Interviewer: What chemical problem does this site pose?

Designer: The target, a bacterial Pleckstrin homology domain-containing protein, offers a helix mixing charged and greasy side chains, a loop, and strands bearing both acids and bases. A nanobody has to suit all of these at once. Every structure and outcome here is computed by comparing modelled complexes, and none is measured.

Interviewer: The target sequence is: MAKLEQTLSGDFDSILRRIEDGILNGSLSASLEDSSDFHGETARCSVRVFERYSYIGKNRVSMNLTLFQNNETIKLTAITSGGSQAVFFKINTWGEEAFLDKLRELI

The starting nanobody, numbered sequentially rather than by an antibody scheme, is: QVQLAESGGGLVQPGGSLRLSCSASGGSFILHEMGWYRQAPGKQRELVASIKAGPSGRTNYADSVKGRFTISRDNVEKRVYLEMNNLKPEDTAVYYCNAKRSSDQYWGQGTQVTVSS

Predicted structure:
């Protein structure tokens, strides 16, 4: 597994849309597997589970994206997971890191 | 705002085939999970097939249609299809196109499919 965490500024909806568009238009194997949204009085949280195929790893890699805003502060957490042998070894992190590199381009 | 329009329904004999089409207009088609639902008289609307958002979204099918129906999407033309083969009288229903994103959900007006001798 690989992880990216970052504090962002700007418009929550614009950031989320840019991420969704970039991931789903950036790979022919991409999909949005599931999502949730929560709204409170001073906070909101959006969860997106993306997947795409890693040709080099010959597996699908998932990204769990969480975008959380409390007042003006936006926090992003992205965790990628994949590989058929992840239980025994962490030997195929290329697809997981590459997926995070794509996200880094969008934020 | 997504607007959906179905076409391709009709009358067909048992064992026959139909292809339903749904055109979408409005924002961000690729971000929506697309689906086909059906409703027979006196019954609740039920999921027939769905396809996750994106260019390579996973498909899901009701058990009653697995192996006979195929859902697909064209993200360029903003269409979703339902290829229906080996149709049976119990497939008779109004078929509805559906689009979902987050908590937003949109429906078409429906197209009638009738399977009868």
């Amino acid at each position: 597994m690989a992880k990216l965490e970052q504090t962002l500024s700007g418009d929550f909806d614009s950031i989320l849309r840019r991420i969704e568009d970039g991931i789903l238009n950036g790979s022919l194997s991409a999909s949005l597997e599931d999502s949730s949204d929560f709204h409170g009085e001073t906070a909101r949280c959006s969860v997106r589970v993306f997947e795409r195929y890693s040709y080099i790893g010959k597996n699908r890699v998932s990204m769990n994206l969480t975008l959380f805003q409390n007042n003006e502060t936006i926090k992003l957490t992205a965790i990628t997971s994949g590989g058929s042998q992840a239980v025994f070894f962490k030997i195929n992190t290329w697809g997981e890191e590459a997926f995070l590199d794509k996200l880094r381009e969008l934020i | 705002q997504v607007q959906l329009a179905e076409s391709g329904g009709g009358l067909v004999q048992p064992g026959g085939s139909l292809r339903l089409s749904c055109s979408a207009s409005g924002g961000s088609f690729i971000l929506h999970e697309m689906g086909w639902y059906r409703q027979a008289p006196g019954k609740q609307r039920e999921l027939v097939a769905s396809i996750k958002a994106g260019p390579s979204g996973r498909t899901n099918y009701a058990d009653s249609v697995k192996g006979r129906f195929t859902i697909s999407r064209d993200n360029v033309e903003k269409r979703v299809y339902l290829e229906m083969n080996n149709l049976k009288p119990e497939d008779t229903a109004v078929y509805y196109c559906n689009a979902k994103r987050s908590s937003d959900q949109y429906w078409g007006q429906g197209t009638q499919v009738t399977v009868s001798s």

Each trial edits the template, the best design so far. Assess whether K52T, in CDR2, damages binding.

Designer: It does; predicted binding suffers badly. The binder's Lys52 rests against the target's Glu33 and hydrogen-bonds to its backbone. With threonine, no reliable bound arrangement emerges. The short, neutral side chain probably lacks the reach and charge that suit this acidic spot. Lys52 stays.

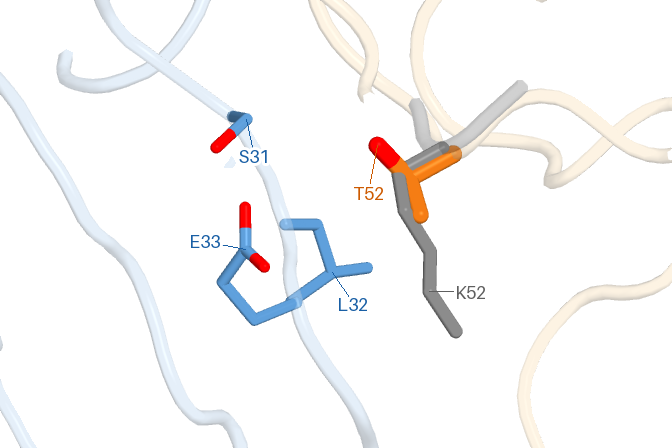
K52T near the target's Ser31, Leu32 and Glu33, with the old side chain gray, the new one orange and target residues blue. Throughout, dashed lines are the polar contacts of just the one model drawn; the text goes by what most predictions agree on, which may be fewer bonds.

Interviewer: Does S56G, also in CDR2, leave binding unchanged?

Designer: No, predicted binding goes up. Ser56 touches the target's Ser29 and forms a main-chain hydrogen bond with Ala30. Glycine gives up the Ser29 contact but keeps the bond. Its flexibility may help the two backbones settle together. Gly56 enters the template.

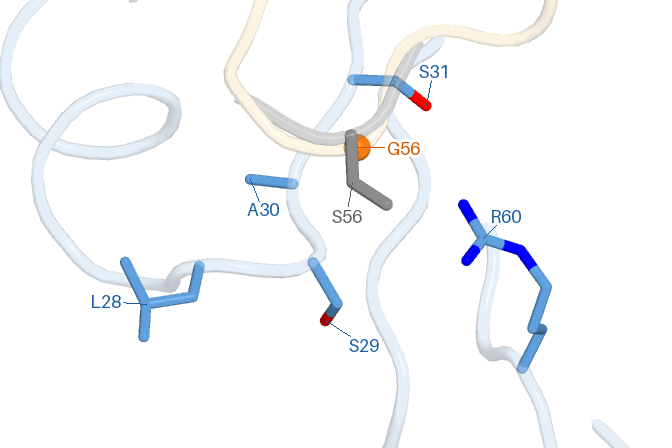
S56G beside the target's Leu28, Ser29, Ala30 and Ser31.

Interviewer: Evaluate the effect of S28N with L31T, both in CDR1, on affinity.

Designer: Predicted affinity increases. In the template, Ser28 only grazes the target's Arg17 and Asp21, whereas the longer Asn28 lies against Arg17 and hydrogen-bonds to Asp21. Thr31 contacts the target's Glu20, as leucine did. Elsewhere, the binder's Pro55 gains contact with Leu24, and its Ser102 with Ser36 and the Asp37 backbone. Polar residues plausibly suit this charged helix face, though neither edit can be credited alone. Both carry forward.

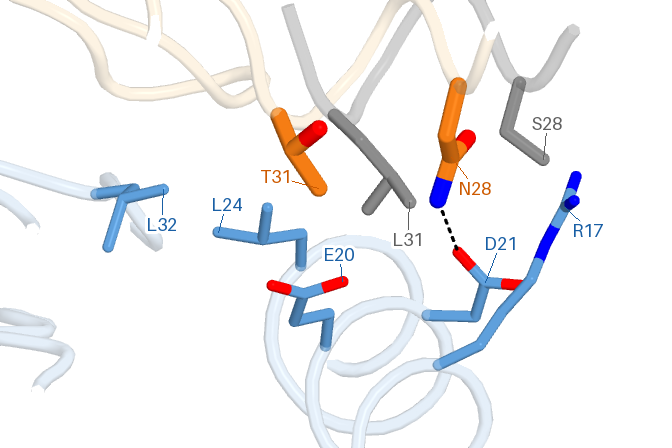
S28N and L31T with the target's Arg17, Glu20, Asp21 and Leu24.

Interviewer: Is binding worse or better with R101Y, in CDR3?

Designer: Better, in the prediction. Arg101 pairs with the target's Glu20 in the starting design, but in the template it is left only with an unfavorable neighbor, the target's positive Arg48. Tyrosine hydrogen-bonds to Glu20 and Arg48 and lies against both, as well as Leu32. A neutral ring with a hydroxyl seems well suited to sitting between opposite charges. Although the binder's Pro55 loses touch with Ala30, Tyr101 joins the template.

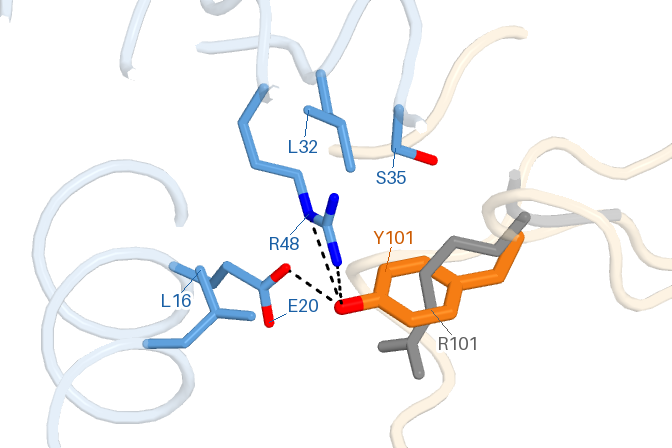
R101Y among the target's Glu20, Leu32 and Arg48.

Interviewer: Assess whether G56L damages binding.

Designer: It does; modelled binding suffers. In this template, Gly56 makes main-chain hydrogen bonds to the target's Leu28 and Ala30. Leucine keeps the Ala30 bond and presses against Ser29, Ala30 and Ser31, but loses the Leu28 bond. The extra surface apparently cannot replace a close backbone fit, so glycine stays.

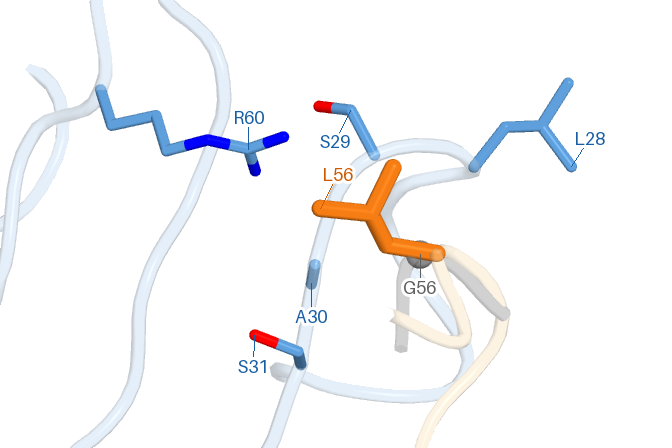
G56L with the target's Leu28, Ser29, Ala30 and Ser31.

Interviewer: Does G54W, in CDR2, leave binding unchanged?

Designer: No, predicted binding goes down sharply. Gly54 just brushes the target's Leu24, Ala30 and Ser31, and with tryptophan no dependable complex forms. Sparse contact need not mean spare room: the ring may not fit, or the turn may need glycine's flexibility. The edit is dropped.

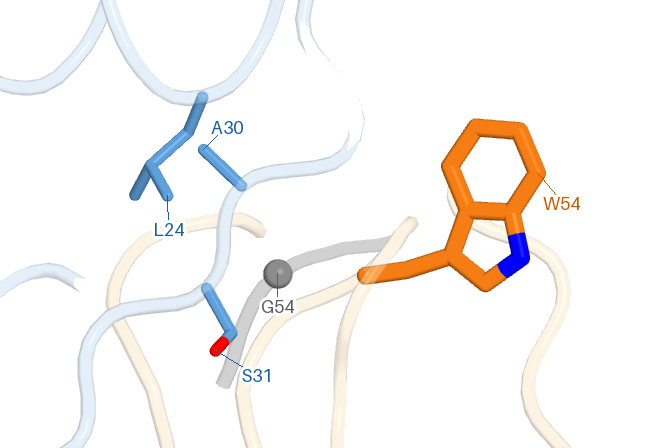
G54W near the target's Leu24, Ala30 and Ser31.

Interviewer: Evaluate the effect of I30P, in CDR1, together with Y101E.

Designer: Predicted affinity decreases greatly. The binder's Ile30 had rested on the target's Leu24, and Tyr101 had linked Glu20, Leu32 and Arg48. Neither replacement holds a stable contact. The Asn28 bond to Asp21 and the Pro55 contact with Leu24 also vanish. Proline could distort CDR1 and glutamate could repel Glu20, but this trial cannot separate them. Neither is kept.

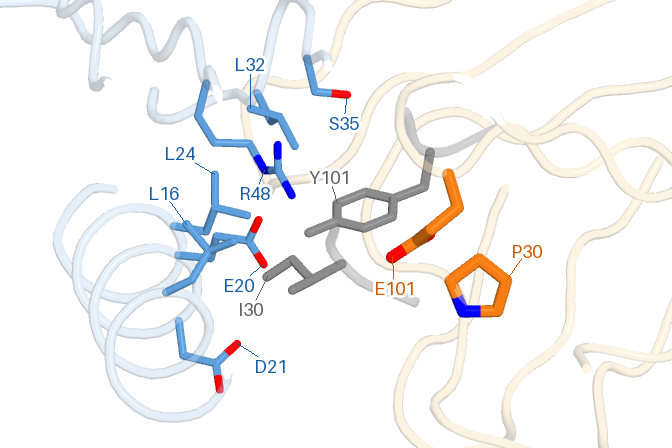
I30P and Y101E with the target's Glu20, Leu24, Leu32 and Arg48.

Interviewer: Is binding worse or better with I30E and T31W?

Designer: Much worse, as modelled. Glu30 trades isoleucine's greasy contact with the target's Leu24 for a negative charge near Asp21. Trp31 keeps threonine's contact with Glu20, reaches Arg17 and hydrogen-bonds to Asp21. Meanwhile the binder's Asn28 loses its own bond to Asp21, and Pro55 leaves Leu24. Repulsion and crowding may both contribute, and the template stands.

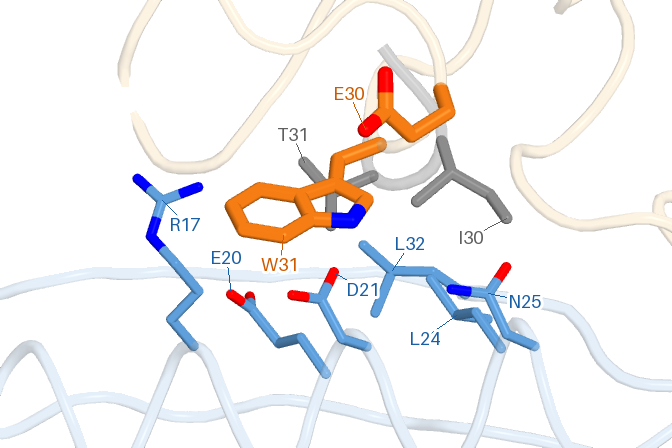
I30E and T31W beside the target's Arg17, Glu20, Asp21 and Leu24.

Interviewer: Assess whether A53V, in CDR2, damages binding.

Designer: It does; predicted binding suffers heavily. Valine preserves alanine's main-chain hydrogen bond with the target's Leu32 and adds contact with Leu24 and Leu32. However, the binder's Ile30 and Pro55 both come off Leu24, and Lys52 stops resting on Glu33. The branched side chain seems to act as a wedge, displacing its neighbors. Ala53 remains.

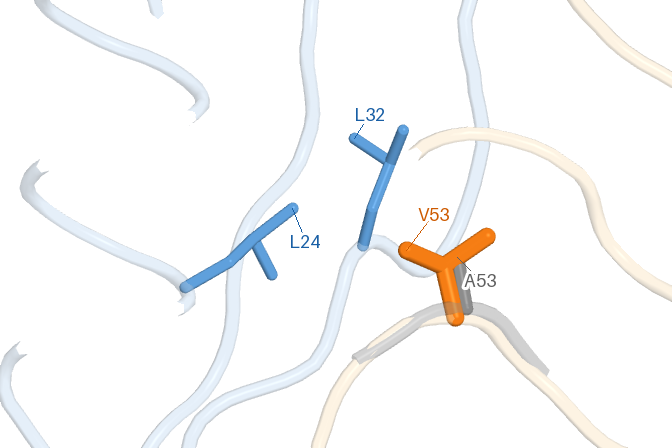
A53V with the target's Leu24 and Leu32.

Interviewer: Does I30Y leave binding unchanged?

Designer: No, computed binding goes down. Tyrosine still touches the target's Leu24 and adds contact and a hydrogen bond with Asp21. But the binder's Asn28 loses its bond to that aspartate, and Pro55 loses Leu24. The larger residue appears to gain at its neighbors' expense, so Ile30 stays.

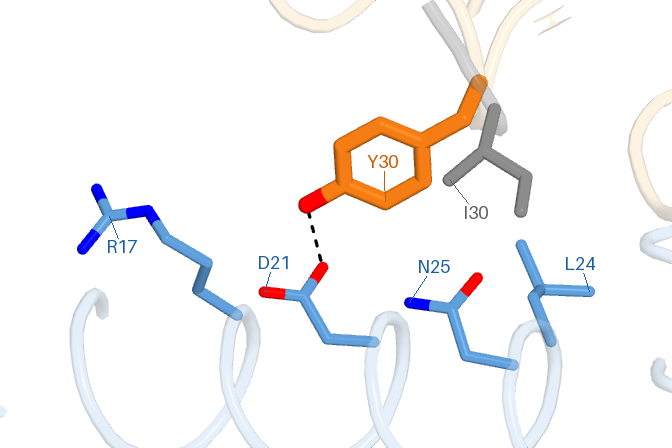
I30Y near the target's Arg17, Asp21, Leu24 and Asn25.

Interviewer: Evaluate the effect of T31F with G56S on affinity.

Designer: Predicted affinity decreases steeply. Phe31 spreads beyond the target's Glu20 to Arg17 and Leu24, while the binder's Ile30 loses Leu24 and Asn28 loses its Asp21 bond. Ser56 touches Ser29 and keeps the main-chain bond to Ala30, but not to Leu28. Serine has already fared worse than glycine here, so the ring need not explain the whole loss. Both edits are discarded.

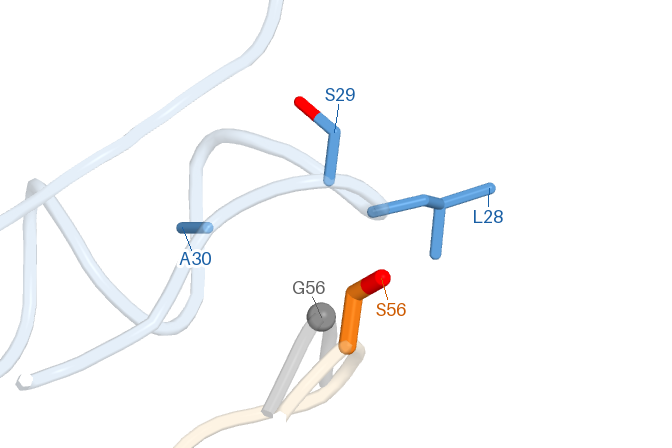
G56S beside the target's Leu28, Ser29 and Ala30.

Interviewer: Is binding worse or better with G56Q?

Designer: Worse, by prediction. Glutamine only skims the target's Leu28 and Ala30, without glycine's main-chain bonds. Polar and greasy side chains have both fallen short here, which suggests that having a side chain at all is the difficulty. Gly56 is retained.

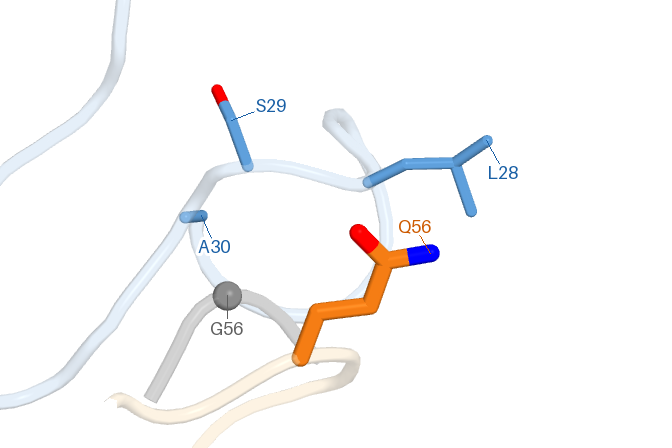
G56Q near the target's Leu28, Ser29 and Ala30.

Interviewer: Assess whether A53L with G56L damages binding.

Designer: It does; modelled binding suffers severely. Leu53 keeps the main-chain bond to the target's Leu32 and contacts Leu24 and Leu32. Leu56 touches Leu28 and Ser29 but forfeits glycine's bonds. CDR1 rearranges: Ile30 moves from the target's Leu24 to Glu20, Thr31 and Asn28 lose their holds on Glu20 and Asp21, and the binder's His32 meets Leu32 and Asp34. G56L alone costs less, so bulk at position 53 probably adds harm, as with valine. Neither carries forward.

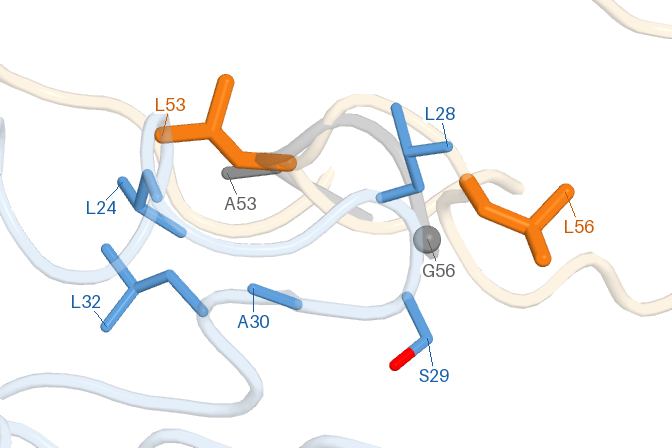
A53L and G56L with the target's Leu24, Leu28, Ser29 and Leu32.

Interviewer: Does G54Q with G56N leave binding unchanged?

Designer: No, predicted binding goes far down. Gln54 reaches further than glycine, touching the target's Ala30 and Ser31 and hydrogen-bonding to the Ala30 backbone. Asn56 finds no lasting partner. The binder's Ala53 loses its bond to Leu32, Lys52 its packing on Glu33, and Pro55 its contact with Leu24. Replacing both glycines likely reshapes CDR2, though their shares are unclear. The template keeps both.

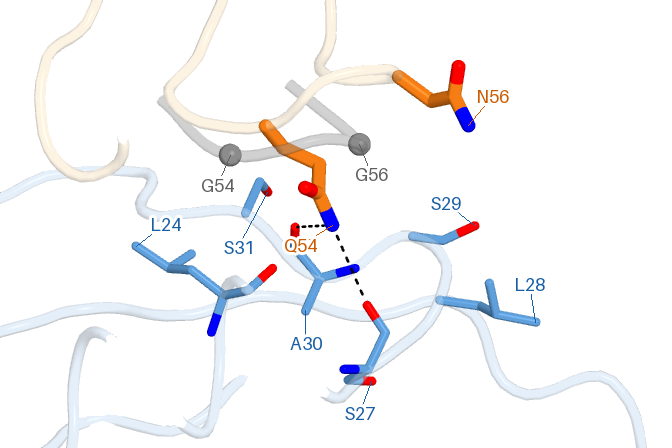
G54Q and G56N beside the target's Leu28, Ser29, Ala30 and Ser31.

Interviewer: Evaluate the effect of Y101E on its own.

Designer: Predicted affinity decreases. Tyrosine's hydrogen bonds and packing disappear, and glutamate sits near the target's Glu20, which shares its charge. Arginine had the mirror problem with Arg48, so either charge seems to meet a repelling neighbor. The loss is smaller than when I30P accompanied this edit, suggesting that proline did harm of its own. Tyr101 stays.

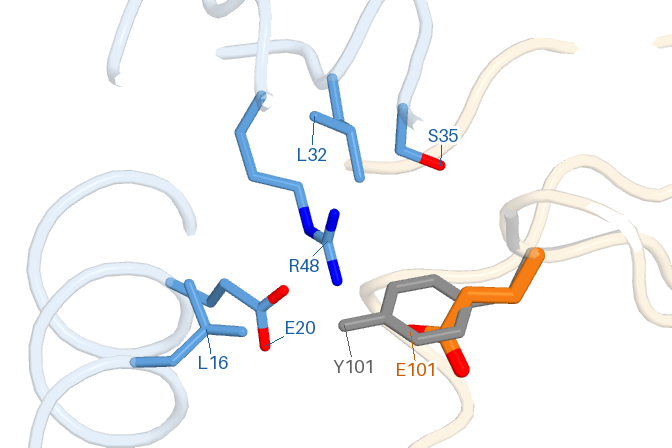
Y101E among the target's Glu20, Leu32 and Arg48.

Interviewer: Is binding worse or better with P55V, in CDR2, and Y101W?

Designer: Far worse, in the prediction. Val55 abandons proline's contacts with the target's Leu24 and Leu28, touches Ser29, and takes over the main-chain bond to Ala30, while Gly56 loses its bonds. Trp101 hydrogen-bonds to Glu20 but lacks tyrosine's other contacts, and the binder's Ser102 loses its bond to Ser35. New contacts, including Ile30 with the target's Asn25 and Thr31 with Leu24, apparently do not compensate. Either edit could be responsible, and neither is kept.

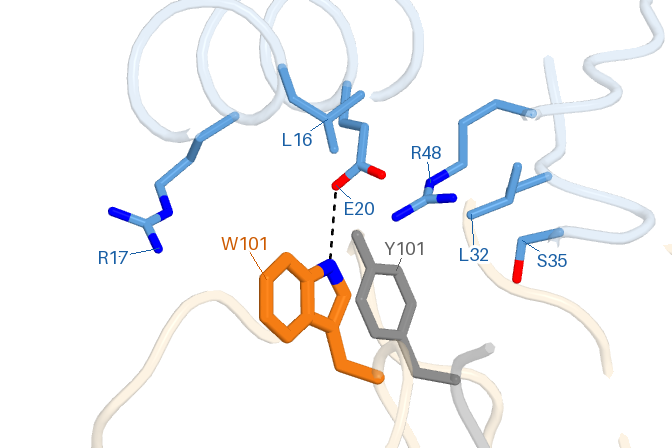
Y101W with the target's Glu20, Leu32, Ser35 and Arg48.

Interviewer: Which design comes out best overall?

Designer: The one carrying S28N, L31T, S56G and R101Y. It is predicted to bind far better than the start, with a confidently modelled interface.

Its sequence is: QVQLAESGGGLVQPGGSLRLSCSASGGNFITHEMGWYRQAPGKQRELVASIKAGPGGRTNYADSVKGRFTISRDNVEKRVYLEMNNLKPEDTAVYYCNAKYSSDQYWGQGTQVTVSS

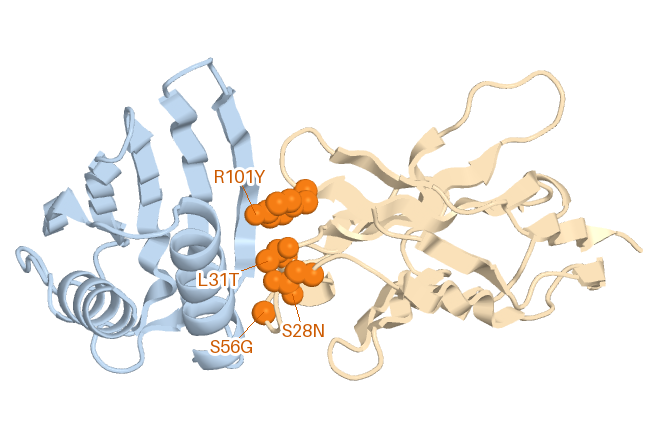
The whole final complex, with the target pale blue, the binder pale orange and side chains that differ from the start as orange spheres.

Interviewer: What does this target want from a binder?

Designer: Along the helix, the predictions favor modest CDR1 side chains: Asn28 bonding to the target's Asp21, aliphatic Ile30 on Leu24, and Thr31 against Glu20. In CDR2 they favor a compact turn, with Ala53 and Gly56 pairing with the target's backbone, Gly54 left bare, and Pro55 against Leu24 and Leu28. The binder's Lys52 holds Glu33, and its Arg58 forms salt bridges with Glu33 and Glu51, though it lies near the target's Arg60 and no trial varies it. In CDR3 they favor neutral, aromatic Tyr101 between Glu20 and Arg48, with small, polar Ser102 along Ser35 to Asp37.

They disfavor shortening Lys52 to threonine, putting a charge at 101, and enlarging positions 53, 54 or 56. Designs with rings at 30 or 31 also fare worse. On this surface, added bulk often gains a contact while costing those its neighbors already make.